Client: How does a binder grip a site made mostly of loops, where prolines and other nonpolar side chains lie among acidic ones? The target is a YbhB/YbcL family Raf kinase inhibitor-like protein from Euryarchaeota, and the binder an 83-residue minibinder.

Target: MDGLDVRLGFDRFPRAYTCDGDDTSPGITIEGLLTPYLAVILDDPDSSGGTFTHWLIWNIPATDQIPEGIPPLGKVEYPIPAVQGMNDFSRVGYGGPCPARGESHRYFVRVYGMPVLLDLSPGSTRIELETLLRGTATQYGETMALCEREWVPAIPGR

Starting binder: MSEEERRRHEEGMPIAPKLIRFFEELIEEFDLTEEEFERIFEEVAEELGLPEGMKQYLSYKGIKFIRRRRREQRERRGGRRRR

The predicted pose of the binder on its target:
């Protein structure tokens, strides 16, 4: 697969994109795209139960910038057209980093370039999406950012 | 995505940021609750003839703004985070 240059603009997740803040999806910058469509998988391979999927989104028309704040809908028209799948919080759309307090986890944003739209329903699983991507995607790139939630010790007077 | 769907999306993008700012200003000016915002928003969105997808997006942005304001207000007033 041809490579994509993928950037988040941060190497540690700002609070707004995490469970401690607004739980809003981050923006993603993509360079080198040669295909008409994109898909994204965001996941945490450091979770104790194995890789934890935070976000599945596909059928995005070619762009060099996925905007932040994609609504948690199976079929999205704004700010960009897209279809979203079921994350491992059992919700459709983006669920932000929420590692165990005191742990630092790596979160990977994996971007796929695709020559055609995927015939895959809203709310579909990671396995269903990956199966289609293996047969379809012609470009790939990824980036990583850390998230750590501070352990908050027992506070006097608690 | 059909060509017509793509074209309609592109035609709607120039006004969405202006509408977001407008509703954020309205929320701030009148300290709207989520229920008040949703009622006012639905009426204005219907009058403007906004596409359903744009209504969903703008409503989502307005609710997020209200929730952020309420969280920030609580943090200012009470030292929120168990402090």
């Amino acid at each position: 697969m041809d490579g994509l240059d993928v950037r988040l603009g941060f190497d540690r997740f700002p609070r707004a994109y995490t469970c401690d803040g607004d739980d809003t999806s981050p923006g993603i910058t993509i360079e080198g795209l040669l295909t008409p469509y994109l898909a994204v998988i965001l996941d945490d391979p450091d979770s104790s139960g194995g890789t934890f999927t935070h976000w599945l989104i596909w059928n995005i028309p070619a762009t060099d910038q996925i905007p932040e704040g994609i609504p948690p809908l199976g079929k999205v028209e704004y700010p960009i057209p897209a279809v979203q799948g079921m994350n491992d919080f059992s919700r459709v759309g983006y669920g932000g980093p929420c590692p165990a307090r005191g742990e630092s986890h790596r979160y990977f944003v994996r971007v796929y370039g695709m020559p055609v739209l995927l015939d895959l329903s809203p709310g579909s699983t990671r396995i269903e999406l990956e199966t289609l991507l293996r047969g379809t995607a012609t470009q790939y790139g990824e980036t990583m950012a850390l998230c750590e939630r501070e352990w908050v010790p027992a506070i006097p007077g608690r | 995505m059909s060509e017509e769907e793509r074209r309609r999306h592109e035609e709607g993008m120039p006004i969405a940021p202006k509408l977001i700012r407008f509703f954020e200003e309205l929320i701030e000016e009148f300290d709207l609750t989520e229920e008040e915002f949703e009622r006012i928003f639905e009426e204005v969105a219907e009058e403007l003839g906004l596409p359903e997808g744009m209504k969903q997006y703008l409503s989502y942005k307005g609710i997020k703004f209200i929730r952020r304001r309420r969280r920030e207000q609580r943090e200012r007033r009470g030292g929120r985070r168990r402090r």

Consultant: It has to cover nonpolar surface while giving polar groups partners. All structures and binding effects here are computed, not measured. Initially, the binder's first helix meets target Tyr78, while its third lays Tyr57 and Tyr60 along the proline-rich loops and offers Arg68 and Arg71 to target Asp22. Each trial is compared with the reference, the best design up to that point.

Client: Is R81L better, worse or a tie?

Consultant: A predicted tie. Neither arginine nor leucine in this binder loop holds onto the target, and the reference stays.

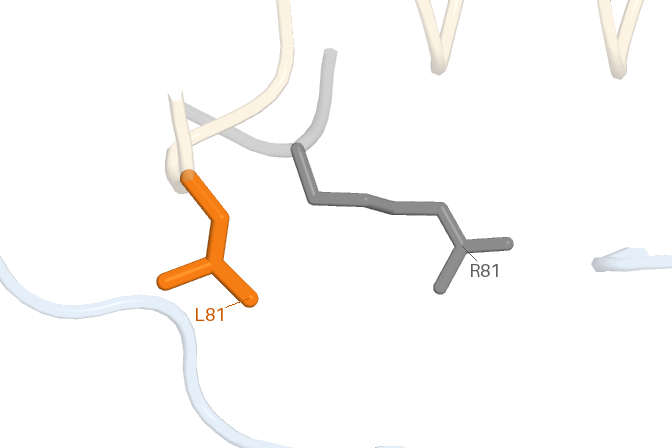
R81L, with no target residue near enough to draw; close-ups show old side chains in gray, new ones in orange and target residues in blue. Each close-up shows one of several predicted models, with close polar atoms joined by dashes; some don't hold up in repeat predictions, and the text doesn't count them.

Client: How does R6K bind compared with the reference?

Consultant: About equally, by prediction, so it is not kept. Both basic residues in the first helix lack a lasting target contact, although binder Met13 loses its touch on target Tyr78.

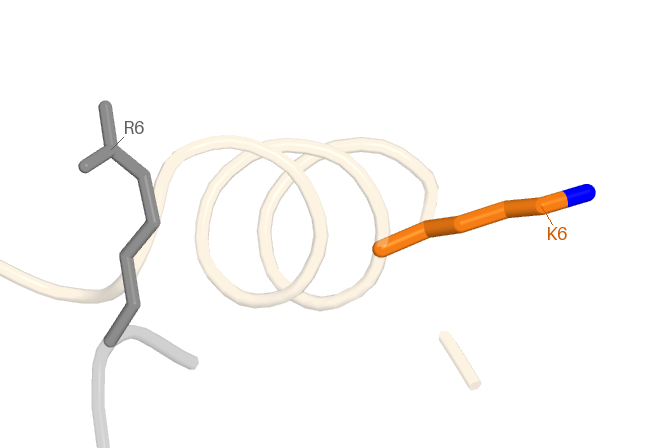
R6K, with no target residue close enough to show.

Client: Does F41L make a weaker binder?

Consultant: No, a stronger one in the prediction, and it becomes the reference. Neither residue at this second-helix position engages the target, and binder Met13 again leaves target Tyr78. The contacts don't explain the gain.

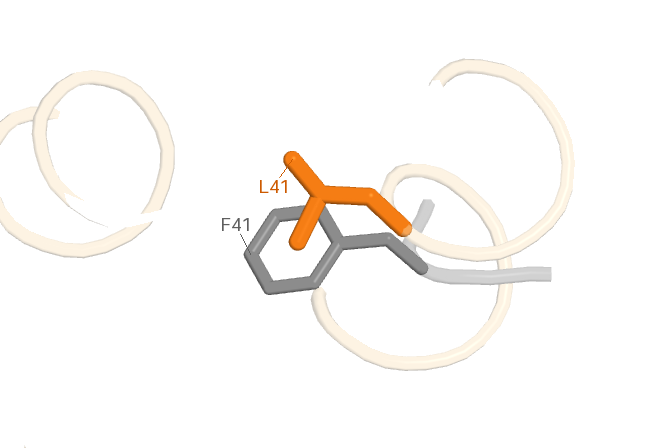
F41L, with no target residue in drawing range.

Client: Is the version with G53W, Y57S and R71H a better binder?

Consultant: No, it is predicted to be far poorer, with no reliable placement on the target. Binder Gly53 grazed target Glu77 and Tyr78, Tyr57 lay against Pro71, Tyr78 and Pro79, and Arg71 paired with Asp22. Crowding or lost contacts could be responsible, but the edits cannot be separated.

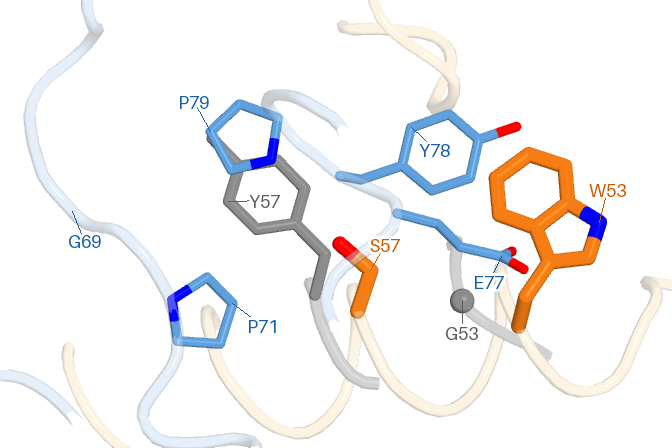
Y57S and G53W overlaid on the earlier pose, near target Pro71, Glu77, Tyr78 and Pro79.

Client: Where do G53K, Y60R and R68N together fall: stronger, weaker or no change?

Consultant: Much weaker, as computed, and the binding arrangement is uncertain. The edits remove binder Tyr60's cover of target Gly69 through Pro72 and Arg68's salt bridge to Asp22, and put a long charged chain beside Glu77 and Tyr78. Any could contribute.

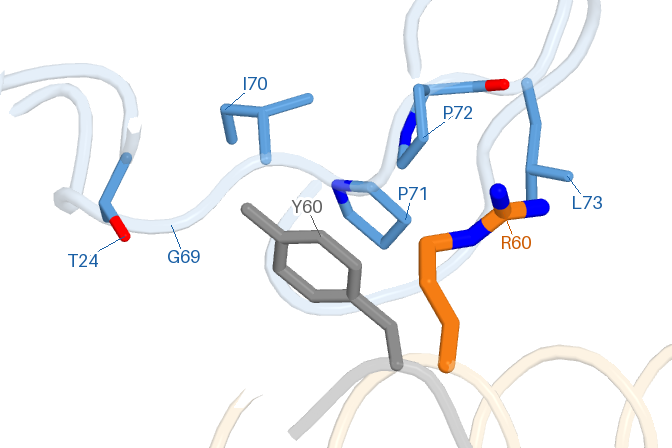
Y60R overlaid on the earlier pose, beside target Gly69 through Leu73.

Client: What happens to binding with A16V?

Consultant: It is predicted to improve, and the edit is kept. Alanine in the first helix made no lasting contact, whereas valine reaches target Tyr78. Its extra methyl groups probably bury more of that ring.

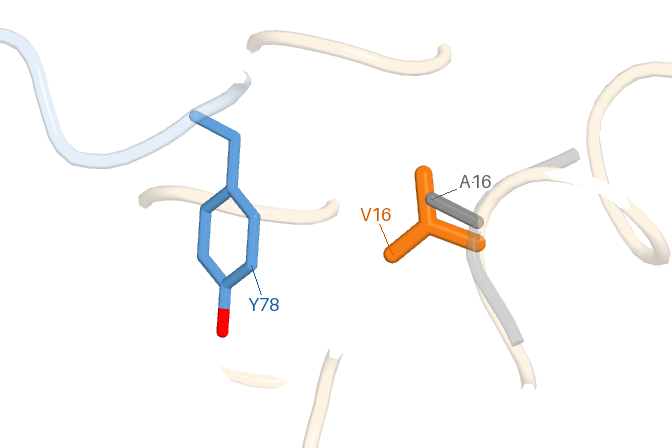
A16V beside target Tyr78.

Client: How would you rate Y60H?

Consultant: Far worse by prediction, with no dependable pose. The smaller, more polar histidine probably cannot replace the broad face that binder Tyr60 presents to target Gly69, Ile70, Pro71 and Pro72.

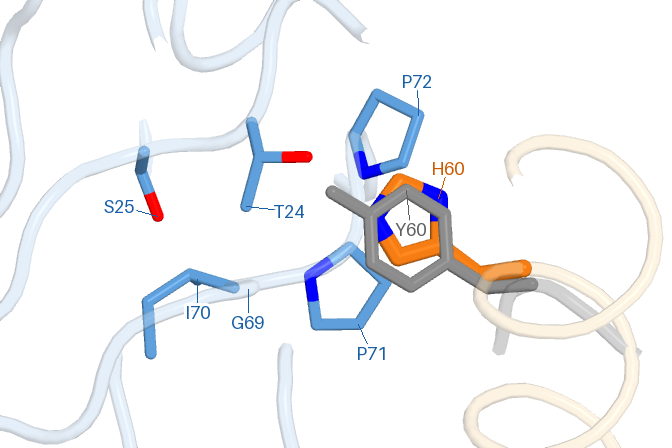
Y60H near target Thr24 and Gly69 through Pro72.

Client: How does the variant with P14E, G53S and F65H compare?

Consultant: It is expected to bind more tightly, and all three edits carry forward. Where glycine only brushed the target, Ser53 hydrogen-bonds to Glu77 and rests against it and Tyr78. Binder His9 also engages both, regaining a hydrogen bond to Glu77's backbone. Positions 14 and 65 stay out of contact. Serine is a plausible contributor, but its effect is not isolated.

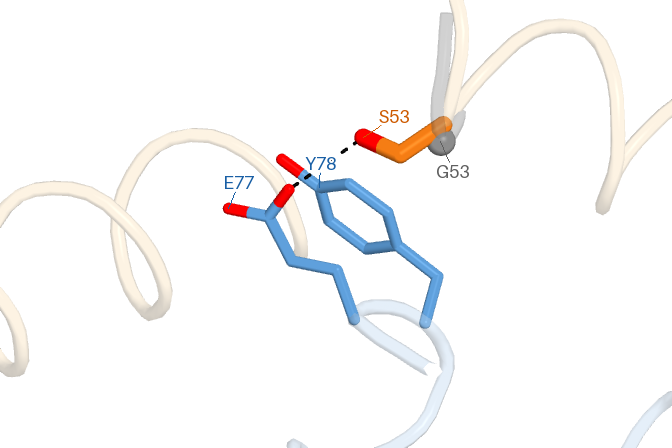
G53S with target Glu77 and Tyr78.

Client: Does M13F weaken binding?

Consultant: Yes, in the model. Binder Met13 is back against target Tyr78 in the reference, but phenylalanine loses that contact, and binder His9 loses contacts with Glu77 and Pro79. A rigid ring may fit less well here than a flexible chain.

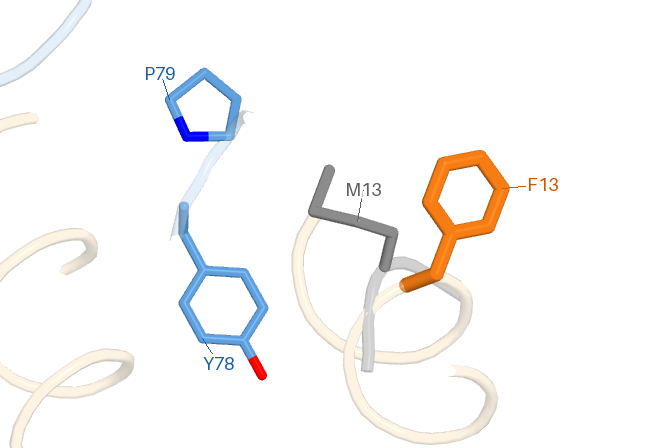
M13F near target Tyr78 and Pro79.

Client: Do Q56M, R71P and E75Q together give a better binder?

Consultant: No, a poorer one is predicted. Met56 touches target Leu73 as glutamine did, but the salt bridges from binder Arg71 to target Asp22 and binder Glu75 to target Arg15 disappear. Proline may also distort the third helix, so the lost bridges need not be the cause.

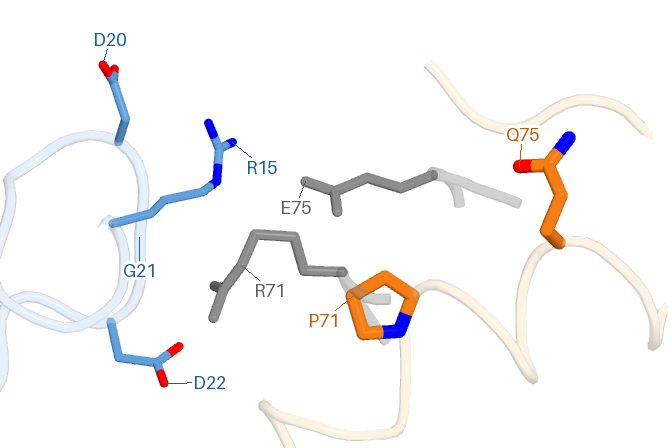
R71P and E75Q near target Arg15, Asp20, Gly21 and Asp22.

Client: Is P17R stronger, weaker or unchanged?

Consultant: Far stronger in the prediction, making it the new reference. Neither residue has a persistent target contact, so contacts offer no explanation. Replacing proline restores a backbone hydrogen-bond donor and might steady the first helix.

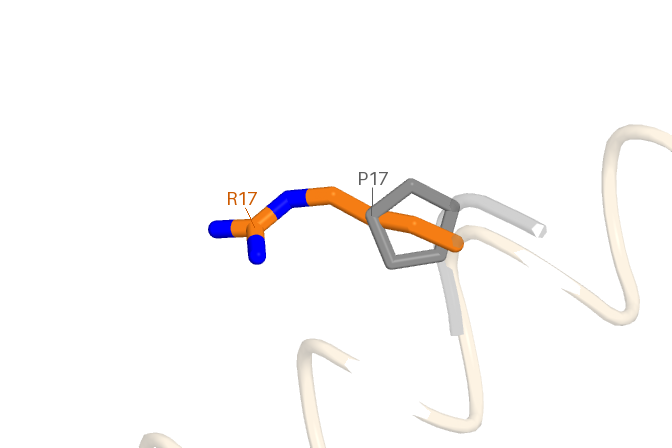
P17R, with no target residue near enough to appear.

Client: What does Y60T do to binding?

Consultant: Predicted binding deteriorates. Threonine touches target Thr24 instead of Gly69 through Pro72, and the binder shifts. Its Pro51, Glu52 and Ser53 find new contacts, but Val16 leaves target Tyr78, Ser53 loses packing against Glu77, and Tyr57 leaves Pro71. As with histidine, a smaller side chain seems unable to hold this loop.

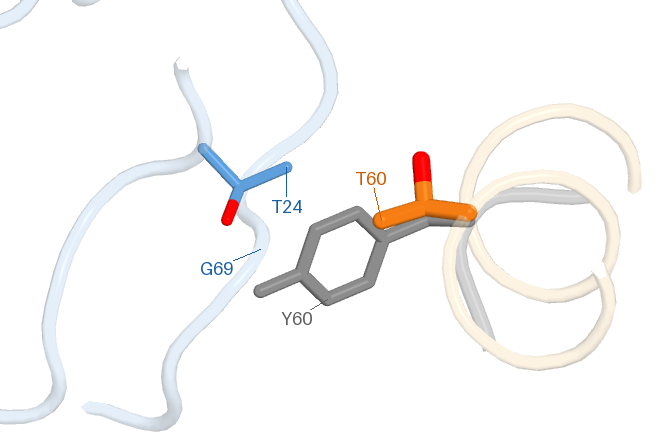
Y60T, with the old binder overlaid on the new pose, near target Thr24 and Gly69.

Client: Better, worse or level for M13A?

Consultant: Worse, as modelled. Binder Met13 now spans target Tyr78 and Pro79, while alanine reaches only Tyr78, probably covering too little. Binder Arg71 also loses its hydrogen bond to target Gly21's backbone.

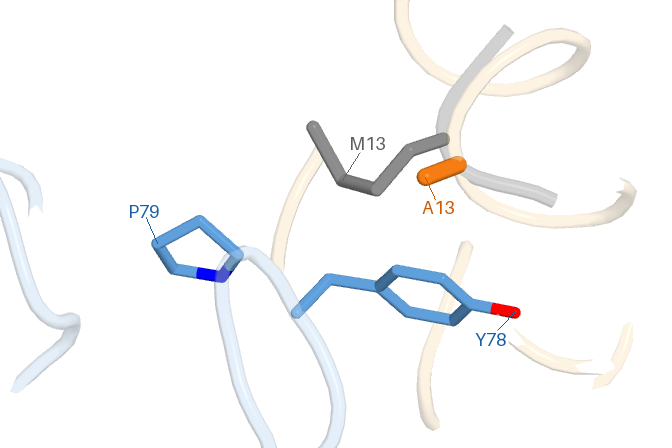
M13A beside target Tyr78 and Pro79.

Client: How does R71A measure up to the reference?

Consultant: Its predicted binding is about the same, and the reference stands. Alanine gives up the hydrogen bond to target Gly21 and the salt bridge to Asp22, and binder Glu75's bridge to Arg15 goes too. These links seem dispensable, perhaps because binder Lys64 and Arg68 still hold Asp22.

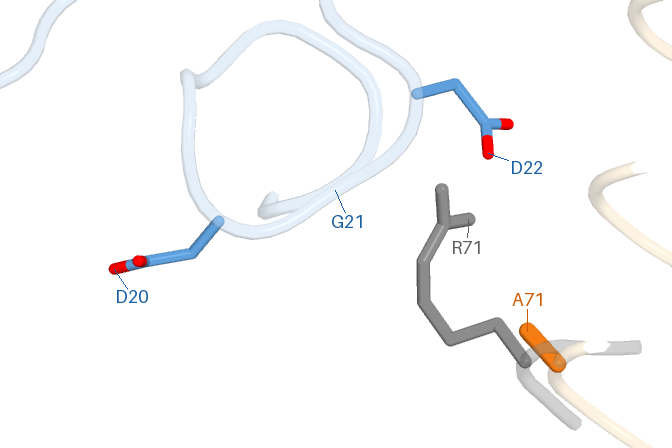
R71A near target Asp20, Gly21 and Asp22.

Client: Is the binder weaker with Y57L?

Consultant: Yes, far weaker by prediction, and it cannot be placed with confidence. Binder Tyr57 lay against target Pro71, Tyr78 and Pro79. Aromatic faces stack well with proline rings, so being hydrophobic is apparently not enough here.

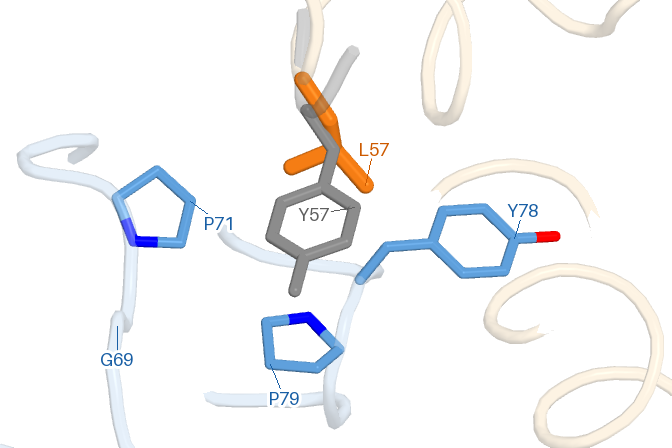
Y57L overlaid on the earlier pose, among target Pro71, Tyr78 and Pro79.

Client: Is M13R an improvement?

Consultant: No, it is computed to bind far more poorly. Arginine keeps target Tyr78 but not Pro79. Binder Met1 also lets go of target Tyr37 and Pro61, and Arg71 loses its hydrogen bond to Gly21. A charged tip probably suits this nonpolar patch badly.

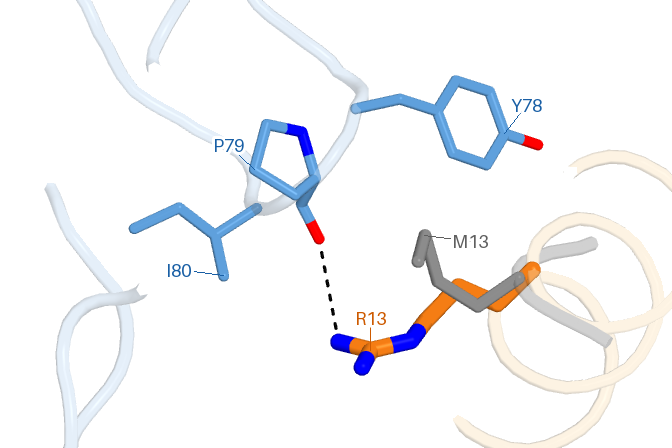
M13R near target Tyr78, Pro79 and Ile80.

Client: Which way do M13E, Y57I and R71Q together move binding?

Consultant: Sharply down in the prediction, leaving no trustworthy pose. They replace binder Met13 and Tyr57, which both covered target Tyr78 and Pro79, and remove Arg71's bridge to Asp22. The single edits make the first two the likelier causes, though this trial cannot divide the blame.

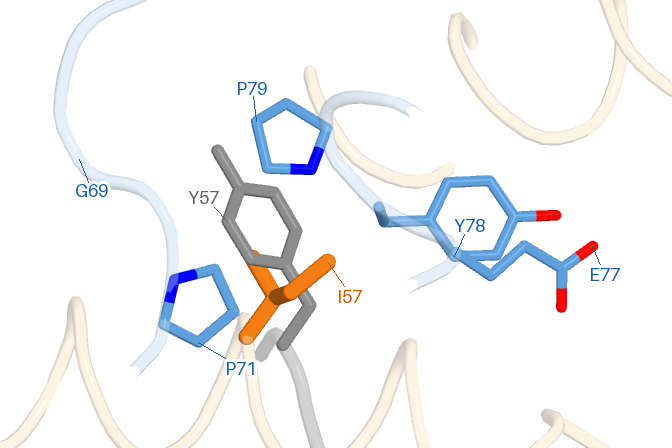
Y57I overlaid on the earlier pose, near target Pro71, Tyr78 and Pro79.

Client: What follows from E75V?

Consultant: Predicted binding stays about level, so the edit is not adopted. Valine loses the salt bridge to target Arg15, and binder Met1 loses its backbone hydrogen bond to Tyr37. Neither appears essential.

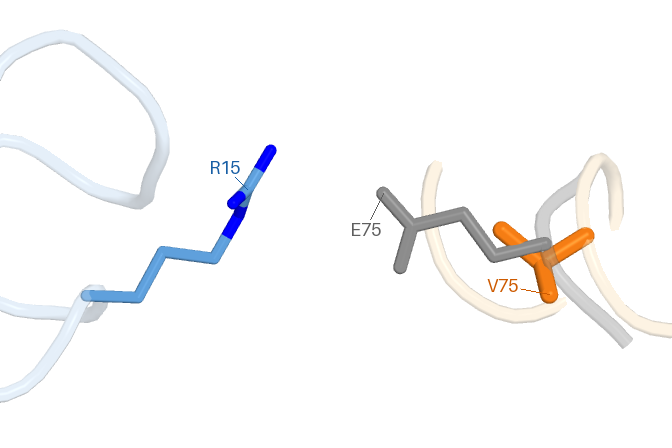
E75V near target Arg15.

Client: Which design is best overall?

Consultant: The one carrying P14E, A16V, P17R, F41L, G53S and F65H. It is predicted to bind far better than the start, with a confidently modelled interface.

Final binder: MSEEERRRHEEGMEIVRKLIRFFEELIEEFDLTEEEFERILEEVAEELGLPESMKQYLSYKGIKHIRRRRREQRERRGGRRRR

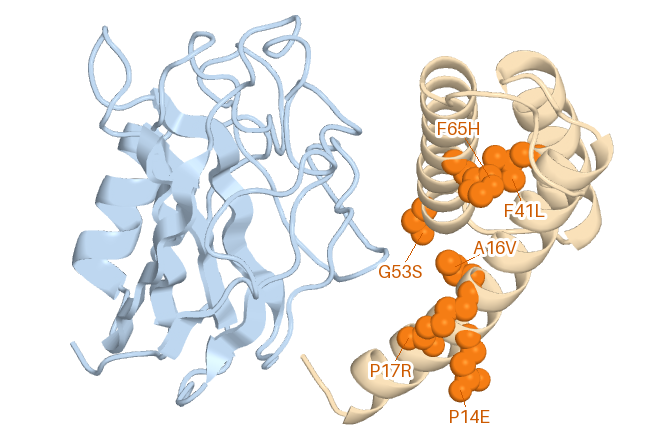
The final complex, with the target pale blue, the binder pale orange and side chains that differ from the start as orange spheres.

Client: What does this target want from a binder?

Consultant: The predictions favor large aromatic side chains on its proline-rich loops: binder Tyr57 against target Pro71, Tyr78 and Pro79, and Tyr60 along Gly69 through Pro72. Around target Tyr78 they favor nonpolar cover from flexible Met13 and compact Val16. Binder Ser53 and His9 supply hydrogen bonds to Glu77, and Lys64 and Arg68 meet Asp22, though none was tested alone. The salt bridges from binder positions 71 and 75 appear optional.

Away from the interface, the predictions prefer Leu41 to phenylalanine and Arg17 to proline, for reasons the contacts leave open. They argue against shrinking either tyrosine, and against replacing Met13 with a rigid ring, a very short side chain or a charged one.